The target is a DUF2288 domain-containing protein from Myxococcota.

Target sequence: MSLREKLEAEVLPATWAALEPHARRNALFVVAEGTELVDAAVAVASDDQETVGRWIQDTTIRRPTLDEVTAWDEAPVAFYAIIVQPFVLCRPIG

Starting binder sequence: MKKLSKFKRRVYRRVERIYRRAKRLIRRNRRLRRNRKLRRLYRKLRRKYRRARRLYKKSDSDDDEEFYDAFPDFFYEAYGTLYKIEQIVEENQ

Folding the sequences together gives this model.
Amino acid sequence: MSLREKLEAEVLPATWAALEPHARRNALFVVAEGTELVDAAVAVASDDQETVGRWIQDTTIRRPTLDEVTAWDEAPVAFYAIIVQPFVLCRPIG
Amino acid sequence: MKKLSKFKRRVYRRVERIYRRAKRLIRRNRRLRRNRKLRRLYRKLRRKYRRARRLYKKSDSDDDEEFYDAFPDFFYEAYGTLYKIEQIVEENQ
């Protein structure tokens, strides 16, 4: 079973309540549309430094903004999420 | 500190590899040592590395929340900083 197959099976729906503690400790990262959540997970898990570094610089992988966290606190949305230490990677579903 | 787990050691070795790669890039590109942006980025990475190393050395179990809470921020900053250093080096070849 490939690394990608293992990680794809680990992507789960998550509530904001489940993700909010990770955001508070600066461990939650949003993966922008245009990049598969599982592909970001593979890059992080395999320590692909060039790819991860590029995606951080071009905001493909980014921290939630204060405005986003505030909005989610007031009107929670659902996410797809996966834990790949040191990160928790997510994407809002709607 | 009695023992460190293989997992904790593996995470810390990734931290070391990022820092050592940045250090090698600077050493191999000596004419860029005076580049202000490069020096600022390297100092930033070095500070993050030194903090991570202190947390690693004081950690006494796999369950050390402080150790594990520090590393998401460190990796995010370190991957980004290393990429910026690499771009400066590439632009000046």

All structures and outcomes here are computed predictions, and none has been checked by experiment.

The first mutant, P72K+Y76K, is predicted to bind far worse than the starting design. In the binder's third helix, P72 rests against the target's A27 and P86, and Y76 against its F29, I56 and R63. With lysines at both positions, the binder cannot be placed reliably. Positive charges probably suit this largely nonpolar, arginine-edged surface poorly, though their separate effects are unknown.

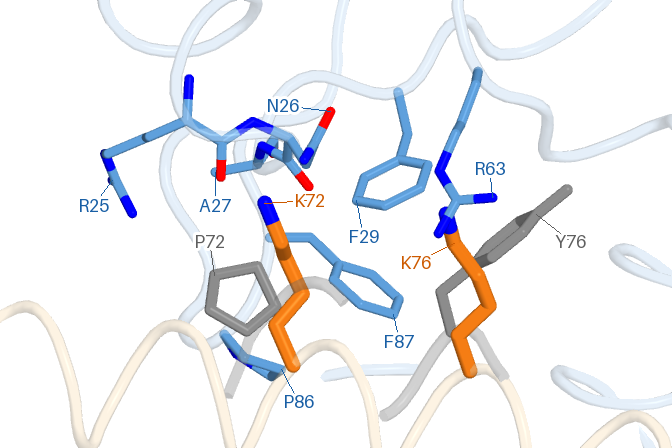
P72K+Y76K laid onto the parent's pose near target A27, F29, R63 and P86, with old side chains gray, new ones orange and target residues blue. Each close-up shows one of several predicted models, with close polar atoms joined by dashes; the text goes by what most predictions agree on, which may be fewer bonds.

F75Q, in the same helix, scores far above the starting design and becomes the parent. Glutamine lies against the target's P86 and F87, as phenylalanine did. In the first helix, binder V11 now reaches target P86, while binder R14 gives up its salt bridge to target D47 and gains a hydrogen bond to the backbone of target A45. The slimmer side chain may let the helices settle more closely, but that is an inference.

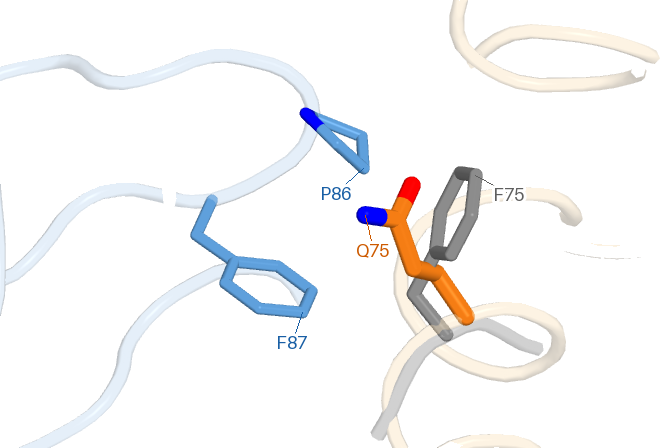
F75Q beside target P86 and F87.

K84T leaves the score essentially unchanged, and the parent stays. The lysine leans on the target's Q57, which the shorter threonine only grazes, so that contact seems to contribute little.

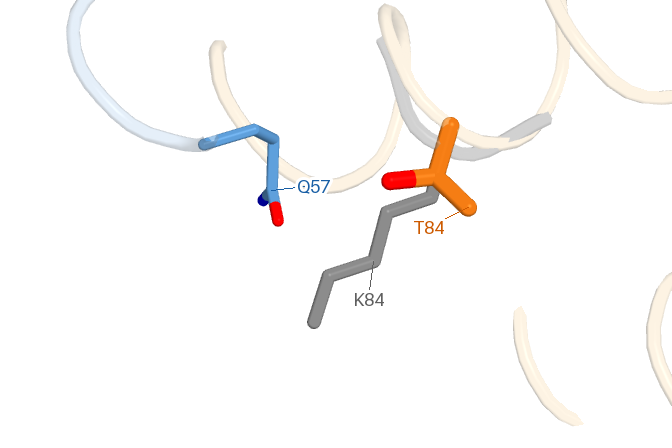
K84T beside target Q57.

F7Y+R14Y, both in the first helix, is far inferior by the score and is dropped. Tyrosine 7 loses the hold that phenylalanine had on the target's Q85. Tyrosine 14 keeps the contact with target D47 and the hydrogen bond to the A45 backbone, but loses the one to V44. Arginine, with several donors, plausibly suits these backbone carbonyls better, although either substitution could be responsible.

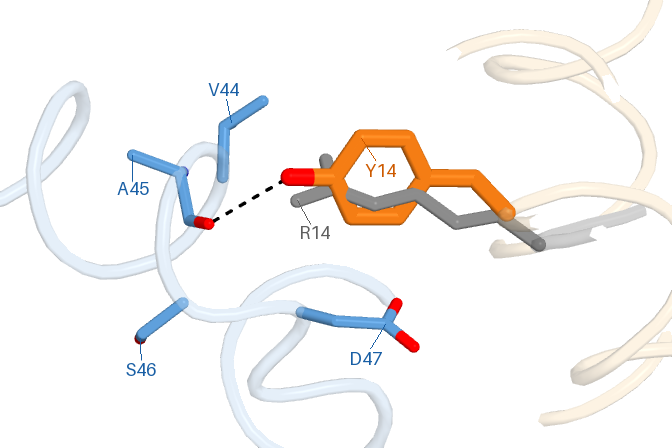
R14Y near target V44, A45, S46 and D47.

R21D+Y79Q is predicted to impair binding severely and is discarded. In the parent, R21 of the first helix hydrogen-bonds to the target's Q49, while Y79 of the third hydrogen-bonds to target D47 and nestles among Q49, V52, I56 and F87. The mutant finds no dependable docking position. Removing a well-buried ring and adding an acid near the target's acidic residues could each contribute.

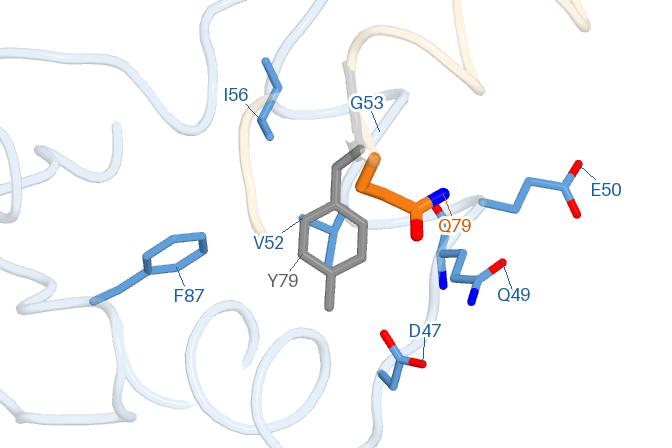
Y79Q laid onto the parent's pose among target D47, Q49, V52, I56 and F87.

P72G+Y83D also scores far below the parent and is not kept. Binder P72 normally meets the target's A27 and P86, and binder Y83 covers its G53, R54 and Q57. Again the placement becomes uncertain, perhaps because glycine loosens the helix and aspartate cannot replace a broad ring.

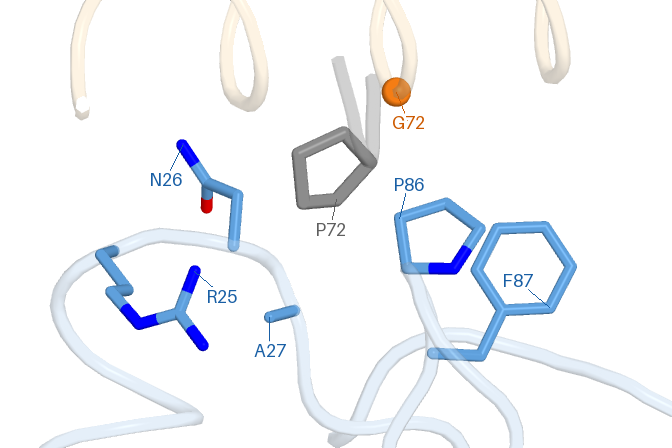
P72G laid onto the parent's pose near target A27, P86 and F87.

Y79L alone is predicted to bind much worse, so tyrosine stays. Leucine still touches the target's Q49, V52 and I56, but it misses F87 and has no hydroxyl for D47. Binder R14 also loses its grip on target V44, A45 and D47. Hydrophobicity alone seems insufficient here: the tyrosine's reach and polar tip probably help seat both helices.

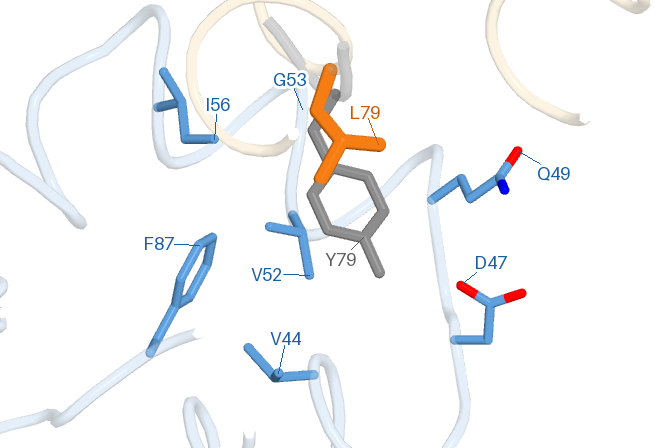
Y79L among target D47, Q49, V52, I56 and F87.

With R17E+Y76M, the score falls far below the parent's, and neither substitution is retained. Binder R17 had formed a salt bridge with the target's D47, and Y76 had been packed against target F29, I56, R63 and F87. The mutant has no trustworthy pose. Likely causes are an acid facing an acid, a flexible chain replacing a ring, or both.

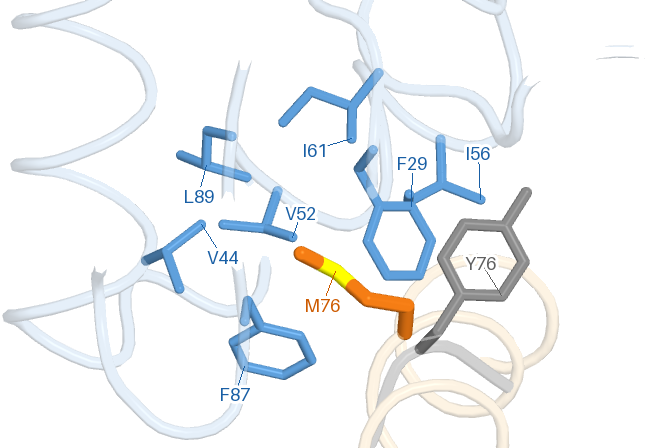
Y76M near target F29, I56, I61 and F87.

Y68G+L82A is inferior by the score, more moderately, and is set aside. Glycine 68 preserves the binder's backbone hydrogen bond to the target's R25, whereas alanine 82 is too short to maintain leucine's contact with target Q49. Binder R21 gains a salt bridge to target E50, but binder E86 also comes close to that acid. Lost packing, repulsion and glycine's flexibility are all possible costs.

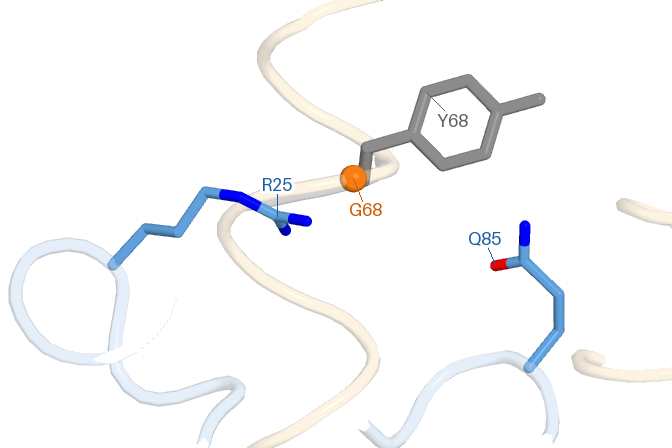
Y68G near target R25 and Q85.

R21A+L82V is predicted to impair binding greatly, and the parent stands. Both positions face the target's Q49, one through a hydrogen bond and the other through packing, and both shorter replacements merely brush it. Binder R14 also slips from target V44 and D47, and binder Y76 from target F87. Holding Q49 from both helices may therefore steady the wider interface.

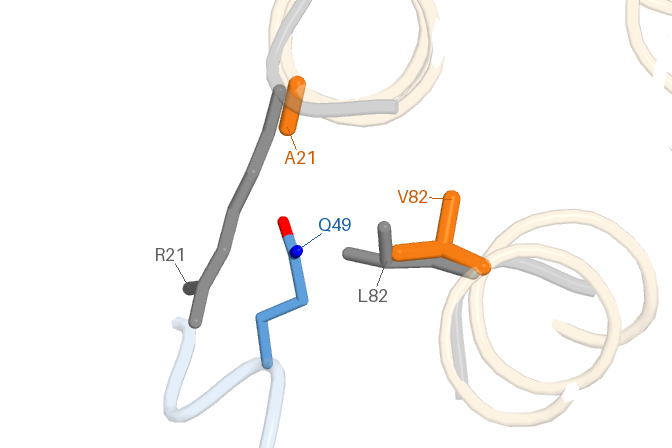
R21A+L82V around target Q49.

F7Y+K84L scores above the parent and replaces it. This time tyrosine 7 keeps the contact with the target's Q85. Leucine 84 lies on target Q57 as lysine did, and the backbone of binder G80 gains a hydrogen bond to Q57. Neither substitution can be credited alone, but tyrosine 7 can be accommodated, which points to R14Y as the likelier cause of the earlier drop.

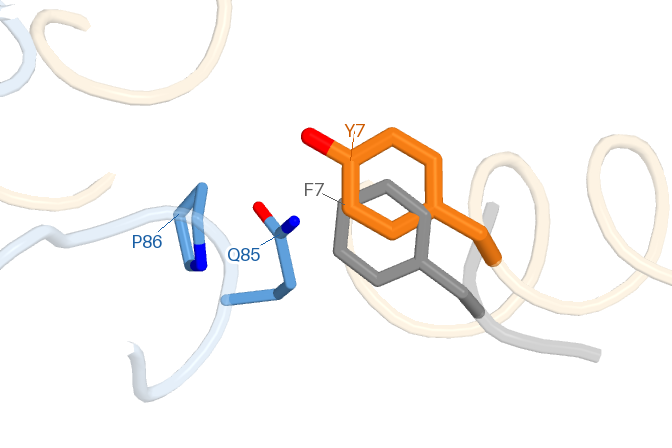
F7Y beside target Q85 and P86.

F74L makes no appreciable difference to predicted binding and is not adopted. Neither side chain at this third-helix position engages the target consistently. Binder R14 trades a hydrogen bond to the backbone of target V44 for one to that of Q85, apparently an even exchange.

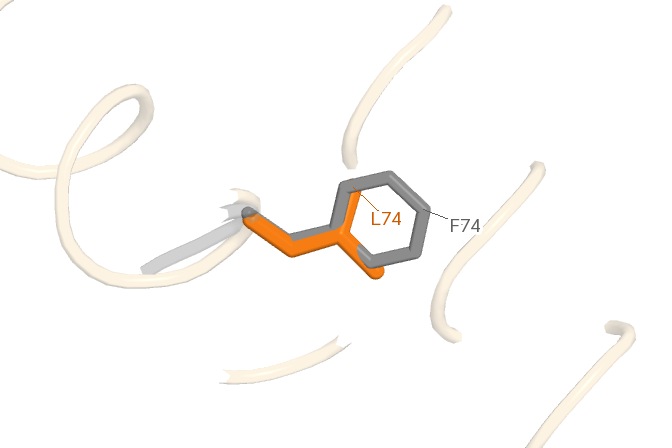
F74L, with no target residue close enough to be drawn.

E77M is far inferior to the parent by the score, so glutamate remains. Binder E77 forms a salt bridge with the target's R63, while methionine makes no lasting contact. As the only substitution, it gives good evidence that this charge pair matters, even with binder D73 available to the same arginine.

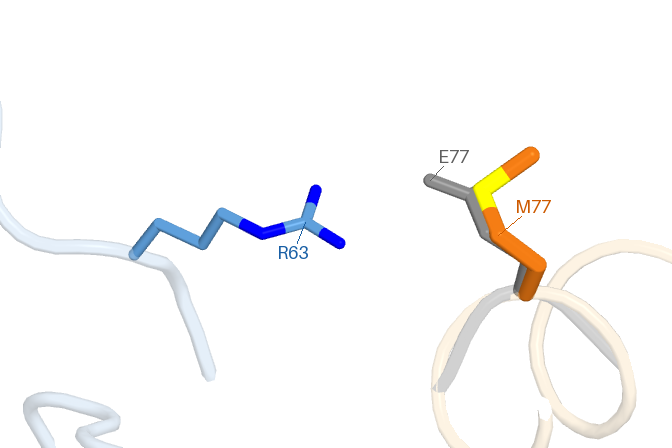
E77M beside target R63.

E77D+Y79L is predicted to bind far worse and is rejected. The binder docks differently: aspartate 77 leaves the target's R63 and just skims A18, and leucine 79 moves from tyrosine's site to target H22, I83 and Q85. Y79L was already costly alone, so this says little about whether a shorter acid could serve at 77.

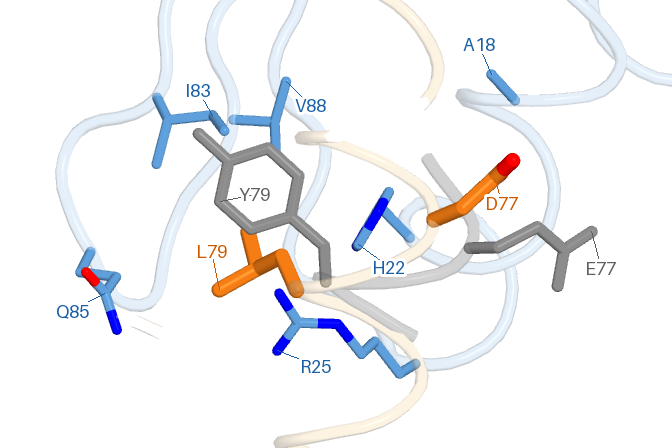
E77D+Y79L, with the old binder laid onto the new pose, near target A18, H22, I83 and Q85.

F71W+D73E scores about level with the parent, which is retained. Tryptophan 71 makes fuller contact with the target's P86 than phenylalanine did, and glutamate 73 preserves the salt bridge to target R63. Either acid appears adequate at 73, and the larger ring brings no evident gain.

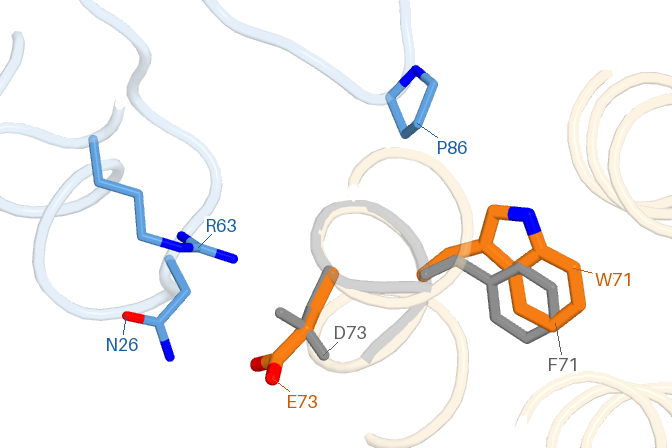
F71W+D73E near target N26, R63 and P86.

D69N+E86M is predicted to improve binding and becomes the parent. Asparagine 69 rests on the target's R25, just as aspartate does in the preceding parent. Farther along the third helix, glutamate 86 had no stable partner, but methionine packs against target E50, which binder Y83 now reaches too. Replacing an acid near E50 with a nonpolar chain is a plausible benefit, even though binder E90 now approaches that charge.

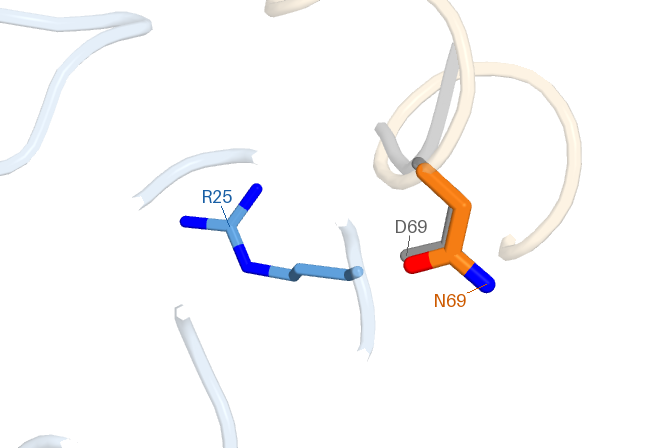
D69N beside target R25.

The reversion N69D scores much the same as the parent, so asparagine stays. Aspartate makes only glancing contact with the target's R25, and binder E90 moves away from target E50. Since methionine 86 is still present, the previous gain is best attributed to E86M.

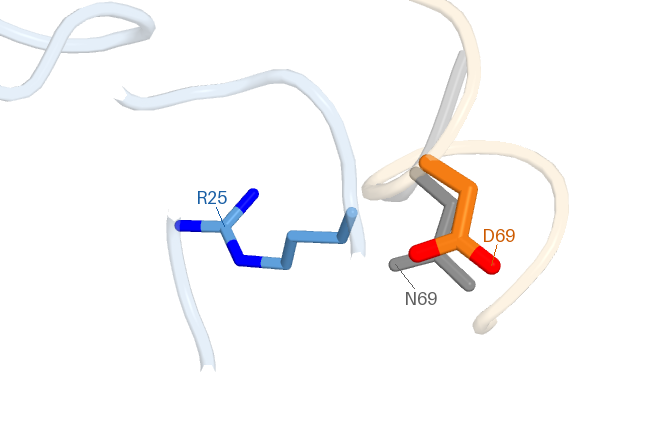
N69D beside target R25.

Y76F+M86G leaves predicted binding about where it was and is not carried forward. Phenylalanine 76 keeps tyrosine's contacts with the target's F29, I56, R63 and F87 and adds I61 and R62, so the hydroxyl looks dispensable. Glycine 86 loses the contact with target E50, as does binder Y83, and binder E90 withdraws from it. The substitutions may offset each other, or the main benefit at 86 may simply be the removal of glutamate.

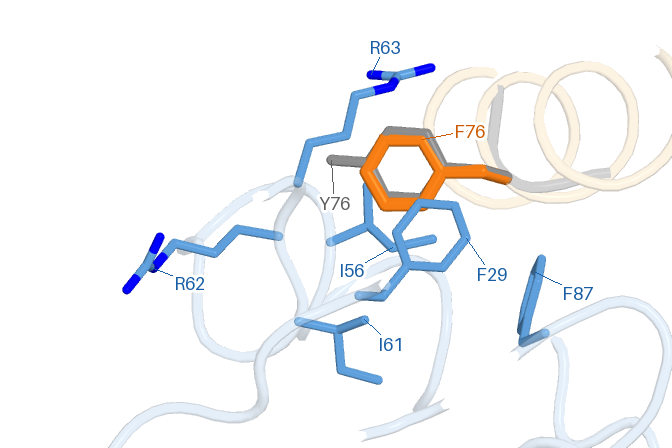
Y76F among target F29, I56, I61, R62, R63 and F87.

Y7Q is neither superior nor inferior by the score, and the parent is kept. Glutamine lies against the target's Q85 as tyrosine did. Binder V11 and R14 gain contacts with Q85 and binder R21 pairs with target E50, while R14 releases target V44 and D47 and binder Y83 leaves E50. Position 7 does not seem to need a ring.

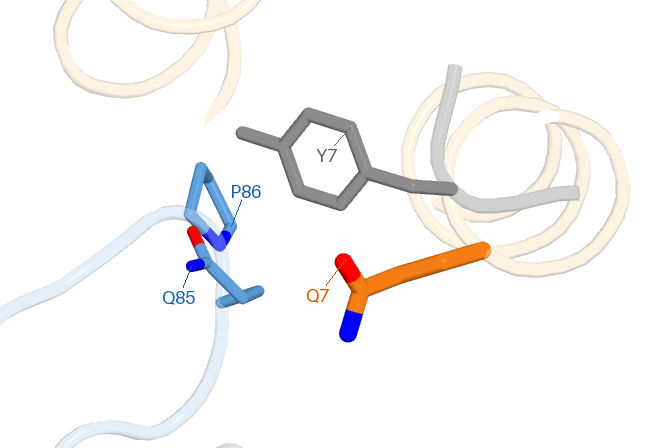
Y7Q beside target Q85 and P86.

The best design overall carries F7Y+D69N+F75Q+K84L+E86M. It has a confidently modelled interface and is predicted to bind far better than the starting design.

Final binder sequence: MKKLSKYKRRVYRRVERIYRRAKRLIRRNRRLRRNRKLRRLYRKLRRKYRRARRLYKKSDSDDDEEFYNAFPDFQYEAYGTLYLIMQIVEENQ

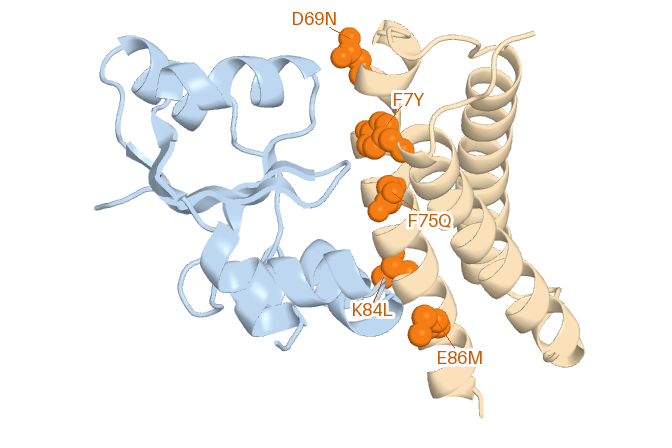
The whole final complex, with the target pale blue, the binder pale orange and the side chains that differ from the start as orange spheres.

For this target, the predictions favor a binder whose third helix carries most of the interface. The clearest preferences are tyrosine at 79, reaching both the target's D47 and its V52, I56 and F87 patch; glutamate at 77, paired with target R63; and glutamine over phenylalanine at 75, beside target P86 and F87. Position 76 takes either tyrosine or phenylalanine, 73 takes either acid, and 86 does better uncharged near target E50.

On evidence from paired substitutions only, the predictions also favor keeping the binder's P72, L82 and Y83 for packing, and its R14, R17 and R21 facing the target's V44 to E50 stretch. Leucine at 84 is compatible with a gain, while binder positions 7, 69, 71 and 74 tolerate the alternatives tried. The changes to avoid are shrinking residue 79, removing the charge at 77 and, less certainly, putting lysines at 72 and 76, shortening the side chains that hold target Q49, or placing acids opposite target D47 and E50.